# Mutating a minibinder against an Actinoplanes effector-binding domain

The starting design was a helical minibinder of 94 residues, and its target was an effector-binding domain-containing protein from Actinoplanes.

Target sequence: MEPTIVQCAEQPYVGRRESITMIEFARVADHLPTMFSGLAQRGVHVTGAPFFRYRMIDMAAEMVVEAGIPVAGPVQVEPPLFVDKLPAGRYATVTHVGHPDGLMAVTARLLDWAQRKGLAWDMTPTPTGERWSARLEILMTNPAEQPDMHKWETVLLFKLAD

Starting design: DDDDDEEDERLFRRMLRSGDPSVRRGIRRLLFELLEQNPDGGLANLSRAERAEIFESEDFGRSDADRRELWSFLTREQKKILARQLRRYERRSR

Backbone model:
């Protein structure tokens, strides 16, 4: 479970954006089943695991968080869905295997690791929070196929400044 | 002001005691961000054991003594941020 740096290509995805408090993450997560079934009905092939993308982490206002599903290229979608791209470049990454309650500790270790290495995030401070270029939690395990939460995999993938 | 703090603490303890996994995980996320962005008060001085209890333990928030202790780590401003988010969640879940 040591963090690494990876080079990623630009990645198109279909997203659904919410402005939420930190206690309301279910509102974003609950979009994923409908998003998947809608893409399947249109014959759109997904190219990887779904993810959450944190655009804004703001303590005074709400966070801006997206549920995202990676796709191969441009697709047509209707609001509230949109198409966007994850930026190409270097990302710091680490995999958490286990119950989701442990994810914040893994996040802290990734942030501390980057600091010790002198790495800079692709993040801009704001007066009340942080605007991130790409800060992802990638959901590698389908809960319907693996009900044991201690076997779930979550990949953290945070964009580094170039 | 003292009355507001007592009401806010009762809300915090009630919400954690409810056992709602979304509430527990959400409070953990909020505490993490308070520590990362505004490291002040008792959160800035957590021992290794206290950090593990807050961020790694599956039993987070189950003990009333732990809930009171956690509340005591927060500054007045951190308490207001937390209470506002809890009230918004409670209103939206009705």
């Amino acid at each position: 479970m040591e963090p690494t740096i990876v080079q990623c290509a630009e990645q198109p995805y279909v997203g659904r954006r919410e402005s939420i408090t930190m206690i309301e993450f279910a509102r974003v997560a609950d979009h994923l089943p409908t998003m998947f079934s809608g893409l399947a009905q249109r014959g759109v092939h997904v190219t990887g695991a779904p993810f959450f993308r944190y655009r804004m982490i703001d303590m005074a206002a709400e966070m801006v968080v997206e549920a995202g599903i990676p796709v191969a290229g441009p697709v047509q979608v209707e609001p509230p869905l949109f198409v966007d791209k994850l930026p190409a470049g270097r990302y710091a990454t680490v995999t958490h295997v286990g119950h989701p309650d442990g994810l914040m500790a893994v996040t802290a270790r990734l942030l501390d690791w980057a600091q010790r290495k002198g790495l800079a995030w692709d993040m801009t401070p704001t007066p009340t929070g942080e605007r991130w270029s790409a800060r992802l939690e990638i959901l590698m395990t389908n809960p319907a196929e693996q009900p044991d939460m201690h076997k779930w995999e979550t990949v953290l993938l945070f964009k580094l400044a170039d | 002001d003292d009355d507001d703090d007592e009401e806010d603490e009762r809300l915090f303890r009630r919400m954690l005691r409810s056992g709602d996994p979304s509430v527990r995980r959400g409070i953990r996320r909020l505490l993490f961000e308070l520590l990362e962005q505004n490291p002040d008060g008792g959160l800035a001085n957590l021992s290794r054991a206290e950090r593990a209890e807050i961020f790694e333990s599956e039993d987070f928030g189950r003990s009333d003594a732990d809930r009171r202790e956690l509340w005591s780590f927060l500054t007045r401003e951190q308490k207001k941020i937390l209470a506002r988010q809890l009230r918004r969640y409670e209103r939206r879940s009705r």

The binder's helix 2 made much of the interface, reaching from the target's M22 and M59 loops to the target helix bearing M104. Binder helix 3 touched that same helix, while helix 5 lay against target residues T21 to E24 and E62. All structures and changes in binding described here were computed, and none was measured.

## Round 1: G26I

Binder G26, in helix 2, only grazed the target's M22 and I23. With isoleucine there, the design ranked lower than the start. The new side chain packed on target I23, but binder L34 lost its contact with target M59, among other shifts. The added bulk may have disturbed how the helix sat.

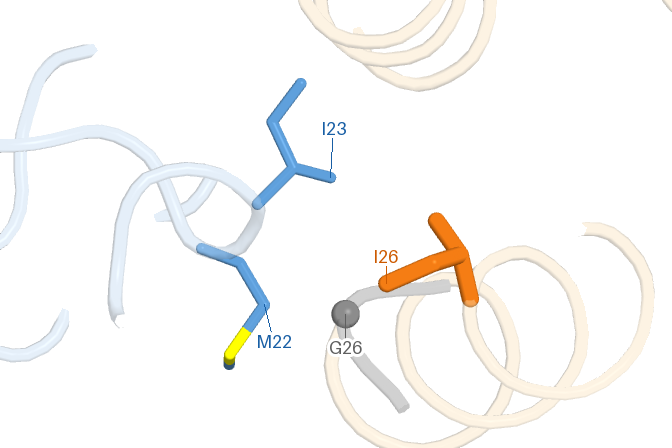
G26I beside target M22 and I23, with the old side chain in gray, the new one in orange and target residues in blue. Only one of the repeated predictions is pictured each time, with dashes for its possible hydrogen bonds; the text follows the consensus of the predictions, so the two can differ.

## Round 2: V23E and E33Q

In helix 2, binder V23 brushed target I23, while E33 packed on target M22, I57 and M59 and formed a salt bridge with R135. The pair of mutations left the ranking about level and was not kept. Binder E23 remained peripheral, and Q33 held on to both methionines but lost I57 and the salt bridge. That charge pair therefore seemed dispensable.

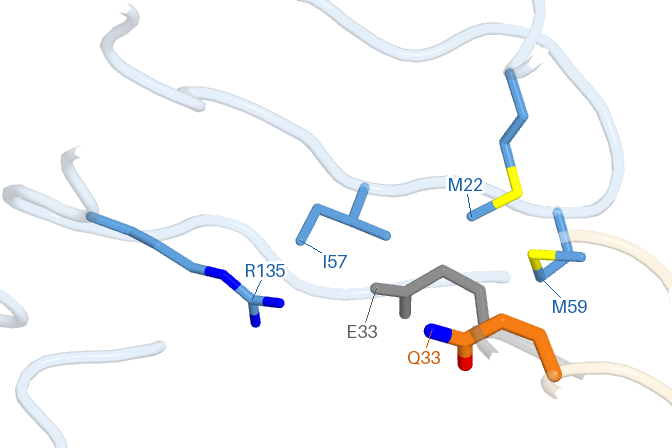
E33Q with target M22, I57, M59 and R135.

## Round 3: F32Q

Binder F32, also in helix 2, rested on M104, T107 and A108 of the target helix. The predicted effect of glutamine was strongly negative. The binder could no longer be placed with confidence, perhaps because a flexible polar amide covers this largely nonpolar patch poorly.

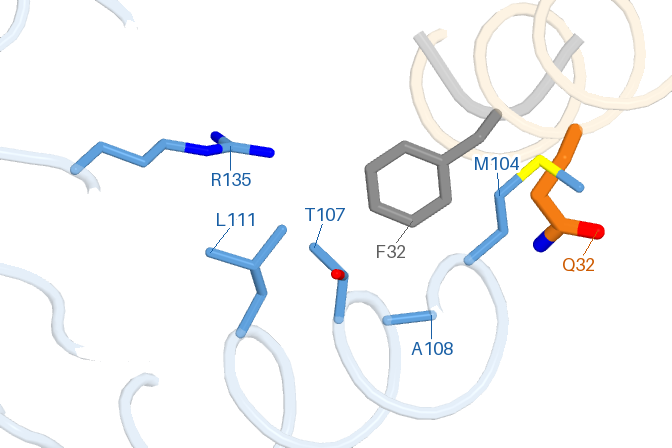
F32Q near target M104, T107 and A108.

## Round 4: F32V

Valine was next to replace the binder ring lying on target M104, T107 and A108. This design ranked far lower, again without a reliable binding mode. Being hydrophobic was apparently not enough, and the short, branched side chain probably lacked the reach of phenylalanine.

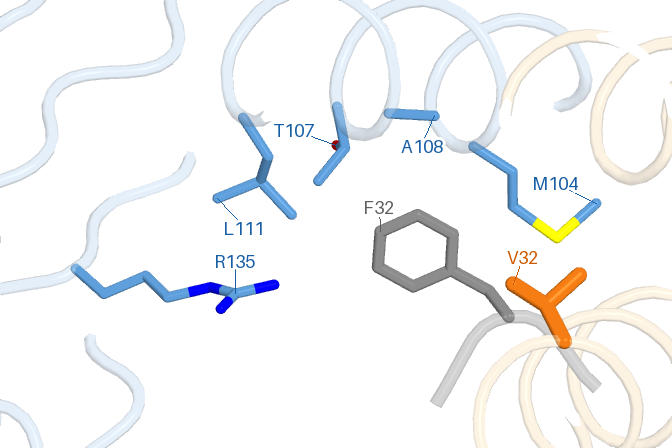
F32V and the target's M104, T107 and A108.

## Round 5: I81F

Binder I81, in helix 5, made only glancing contact with target M59. Phenylalanine had a large negative predicted effect and left the complex uncertain. So light an original contact does not explain this, although the ring may have crowded the binder's own helices.

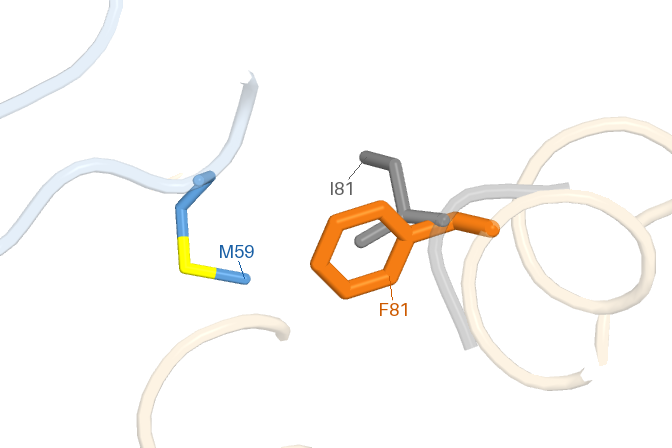
I81F next to target M59.

## Round 6: E33Y

Tyrosine replaced binder E33, which lay on target M22, I57 and M59 and paired with R135. The design ranked higher and became the best design so far. Y33 kept that packing without the salt bridge, and nearby binder Q37 gained a hydrogen bond to the backbone of target I57. An aromatic ring probably suits these nonpolar side chains better than a carboxylate, which is costly to shield from water.

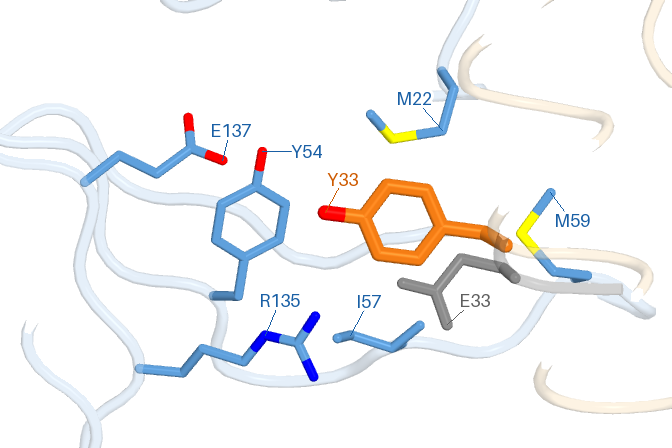
E33Y among target M22, I57, M59 and R135.

## Round 7: F32H

In the design now carrying Y33, binder F32 packed on target M104 and A108. For histidine, the predicted effect was negative. H32 retained only M104, and binder R29 lost its polar links to target Y54 and E137. The smaller, more polar ring seemed an incomplete substitute.

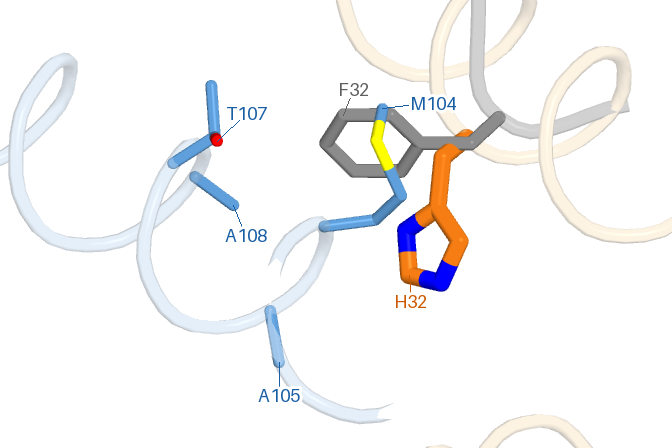
F32H with target M104, A105, T107 and A108.

## Round 8: F32Y and E36W

These helix 2 mutations replaced binder F32, on target M104 and A108, and E36, which just reached target L111. Together they ranked much lower. Y32 touched only M104, W36 found no stable partner, and binder Y33 slipped off target I57. The hydroxyl, the bulky tryptophan or both could have been responsible.

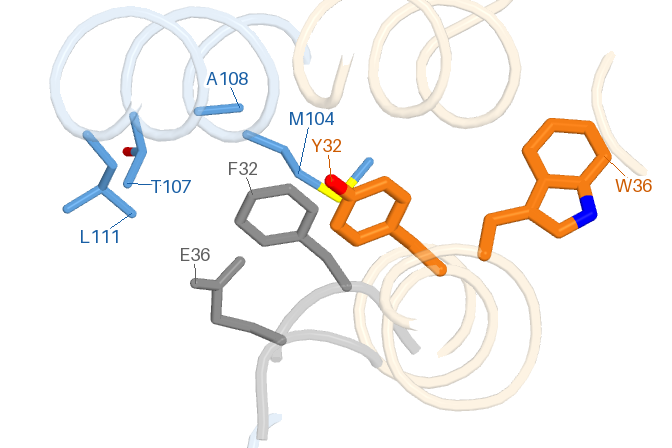
F32Y and E36W near target M104, T107, A108 and L111.

## Round 9: Q85E

From helix 5, binder Q85 packed on target T21 and hydrogen-bonded to the backbone of M59. Glutamate ranked lower than the best design so far. It kept T21 but lost the hydrogen bond, plausibly because a carboxylate, unlike an amide, cannot donate one to a backbone carbonyl. Negative charge may also be unwelcome near the target's acidic loops.

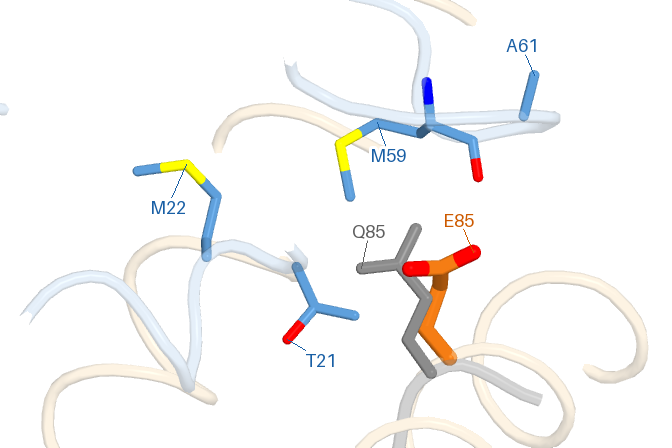
Q85E with target T21, M22, M59 and A61.

## Round 10: R29M

Binder R29, in helix 2, packed on target M22, hydrogen-bonded to Y54 and formed a salt bridge with E137. The predicted effect of methionine was neutral, so arginine stayed. M29 lay against target M22 and M104, and this nonpolar packing may have offset the lost polar bonds.

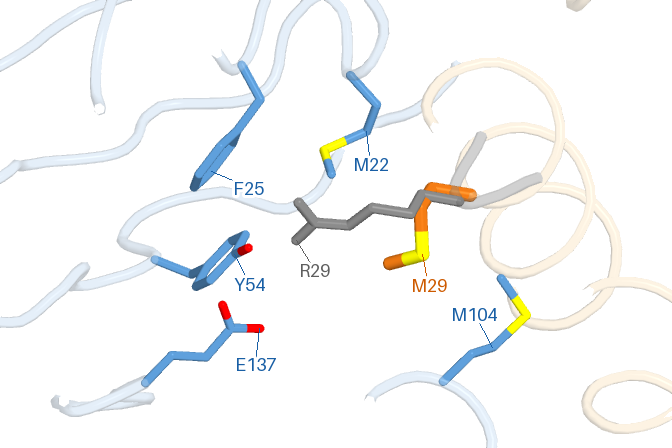
R29M among target M22, Y54, M104 and E137.

## Round 11: R29Y

The same binder arginine, with its links to target M22, Y54 and E137, was changed to tyrosine. The ranking hardly moved, and the mutation was set aside. Y29 packed on target M22 and M104 and hydrogen-bonded to the M104 backbone. The position appeared to accept varied large side chains that could reach M22.

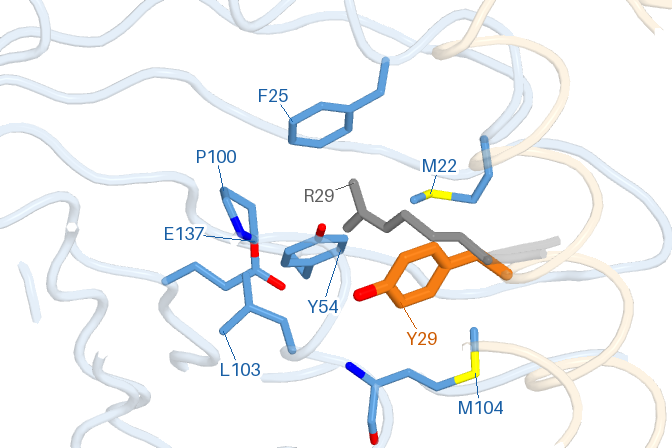
R29Y among target M22, Y54, M104 and E137.

## Round 12: L30F

Binder L30, in helix 2, sat against target I23 and M59. Phenylalanine ranked about the same and was not carried forward. F30 exchanged I23 for M22 while keeping M59, which suggested that extra bulk merely rearranged the hydrophobic contact.

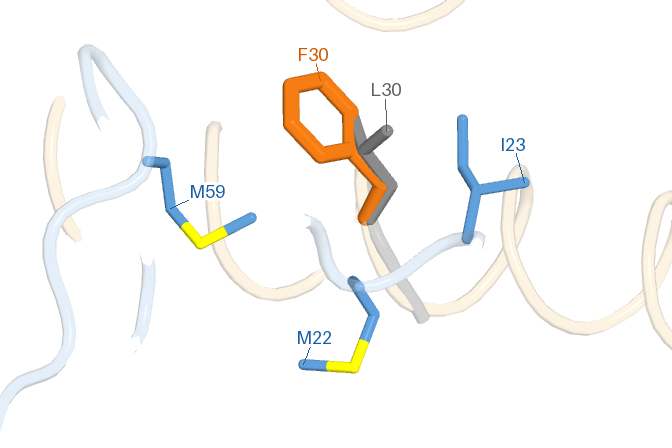
L30F with target M22, I23 and M59.

## Round 13: L30D

Aspartate then took the place of the binder leucine lying on target I23 and M59. The predicted effect was sharply negative, and no dependable arrangement of the complex emerged. The likely cost was pressing a charge against nonpolar side chains.

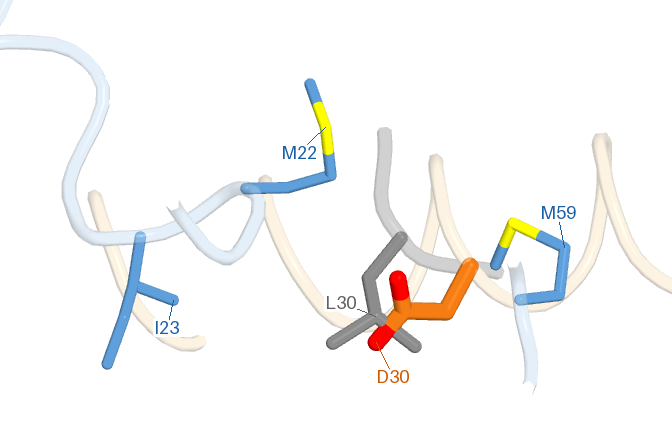
L30D near target M22, I23 and M59.

## Round 14: F55L

Binder F55, in helix 3, packed on target M104. Leucine had a positive predicted effect and joined Y33 in the best design so far. L55 still touched M104, while binder L34 regained target M59 and L86 lost target I23. These contacts do not clearly explain the gain, though a smaller side chain may have let the helices settle more comfortably.

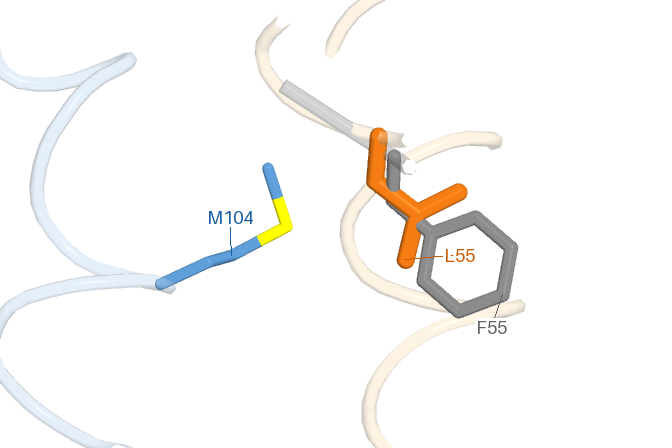
F55L beside target M104.

## Round 15: R48K and E56D

In helix 3, binder R48 packed on target A108, L111 and D112 and formed a salt bridge with D112. Binder E56 lay across target D101, G102, M104 and A105, hydrogen-bonding to the backbone of the last two. The double mutant ranked far lower.

K48 lost L111 and the salt bridge, while D56 kept only its packing on M104 and the bond to A105. Both mutations preserved charge, so reach and geometry probably mattered, but their separate effects are unknown.

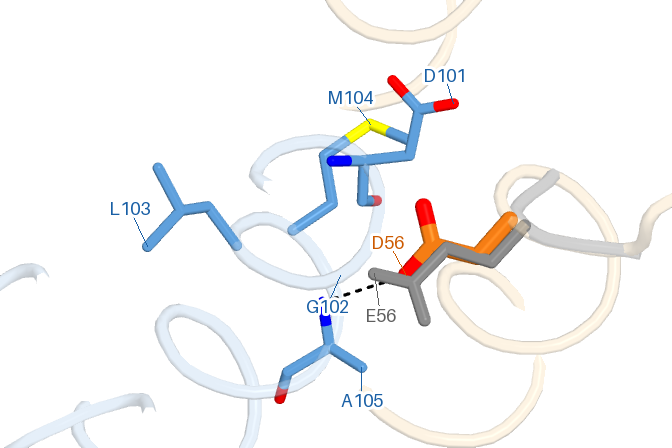
E56D with target D101, G102, M104 and A105.

## Round 16: L30V and A49V

At this point binder L30 touched only target M59, and A49 in helix 3 skimmed target A108 and D112. With both changed to valine, the design ranked higher and became the best design so far.

V30 packed on target M22, I23 and M59, and V49 on A108 and R109. Binder R48 also gained a hydrogen bond to target Q115, although F32 lost A108. Compact nonpolar side chains may have improved the fit at both sites, but neither mutation was tested alone.

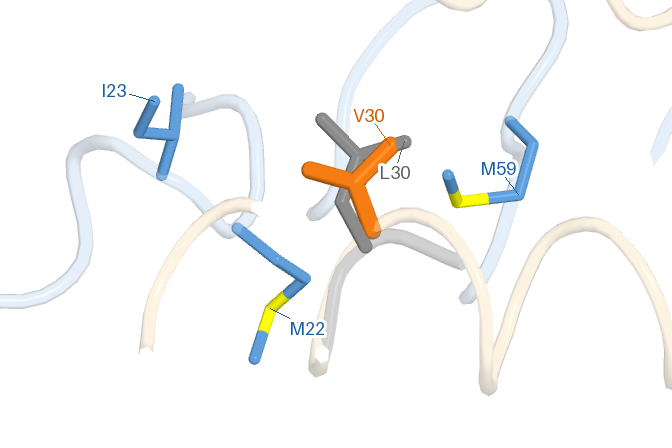
L30V with target M22, I23 and M59.

## Round 17: Y33E and E56D

Binder Y33 now covered target M22, I57, M59 and M63, while E56 still spanned D101 to A105 and bonded to the backbone there. The combined predicted effect was strongly negative, and neither mutation was kept.

E33 recovered the salt bridge with target R135 but lost M63. D56 again lost D101, G102 and the hydrogen bond to M104. Round 6 suggested that removing tyrosine carried a cost, and the resemblance to round 15 cast suspicion on E56D without isolating it.

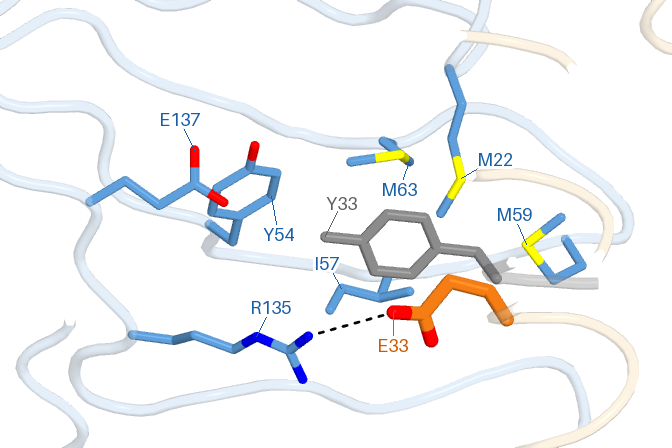
Y33E among target M22, I57, M59, M63 and R135.

## The resulting design

The best design overall came from round 16 and carried L30V, E33Y, A49V and F55L. It ranked far higher than the start, and its interface was predicted with confidence.

Final design: DDDDDEEDERLFRRMLRSGDPSVRRGIRRVLFYLLEQNPDGGLANLSRVERAEILESEDFGRSDADRRELWSFLTREQKKILARQLRRYERRSR

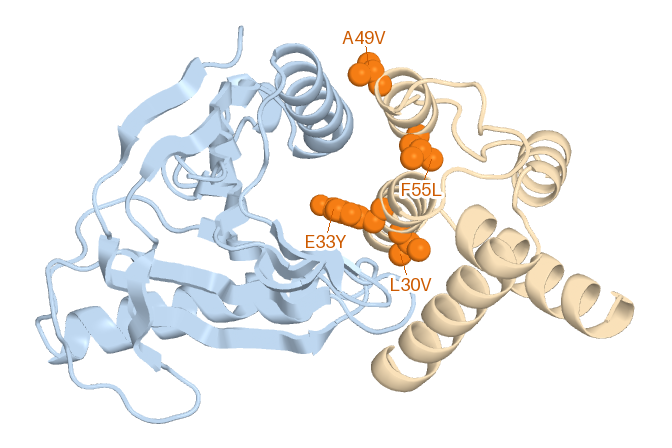
The final complex, with the target in pale blue, the binder in pale orange and side chains that differ from the start as orange spheres.

## What this target wants from a binder

The predictions favor nonpolar cover for two target patches. On the one formed by M22, I23, I57, M59 and M63, they favor tyrosine over glutamate at binder position 33, even at the price of a salt bridge. They also favor a hydrophobic residue at 30, where leucine, phenylalanine and valine were accommodated and aspartate was not.

On the target helix around M104, they favor phenylalanine at binder position 32 over every replacement tried, and leucine at 55. Valine at 49 is supported only in combination with valine at 30.

Around these patches, the predictions favor keeping polar side chains with the right reach: binder E56 for the backbone of target M104 and A105, R48 for target D112, and Q85 for the backbone of target M59. The evidence for E56 and R48 comes from paired mutations. Binder position 29 is more permissive, with arginine, methionine and tyrosine ranking alike.

The changes to avoid, by these predictions, are added bulk at binder positions 26 and 81, negative charge at 30 or 85, and smaller or more polar side chains at 32.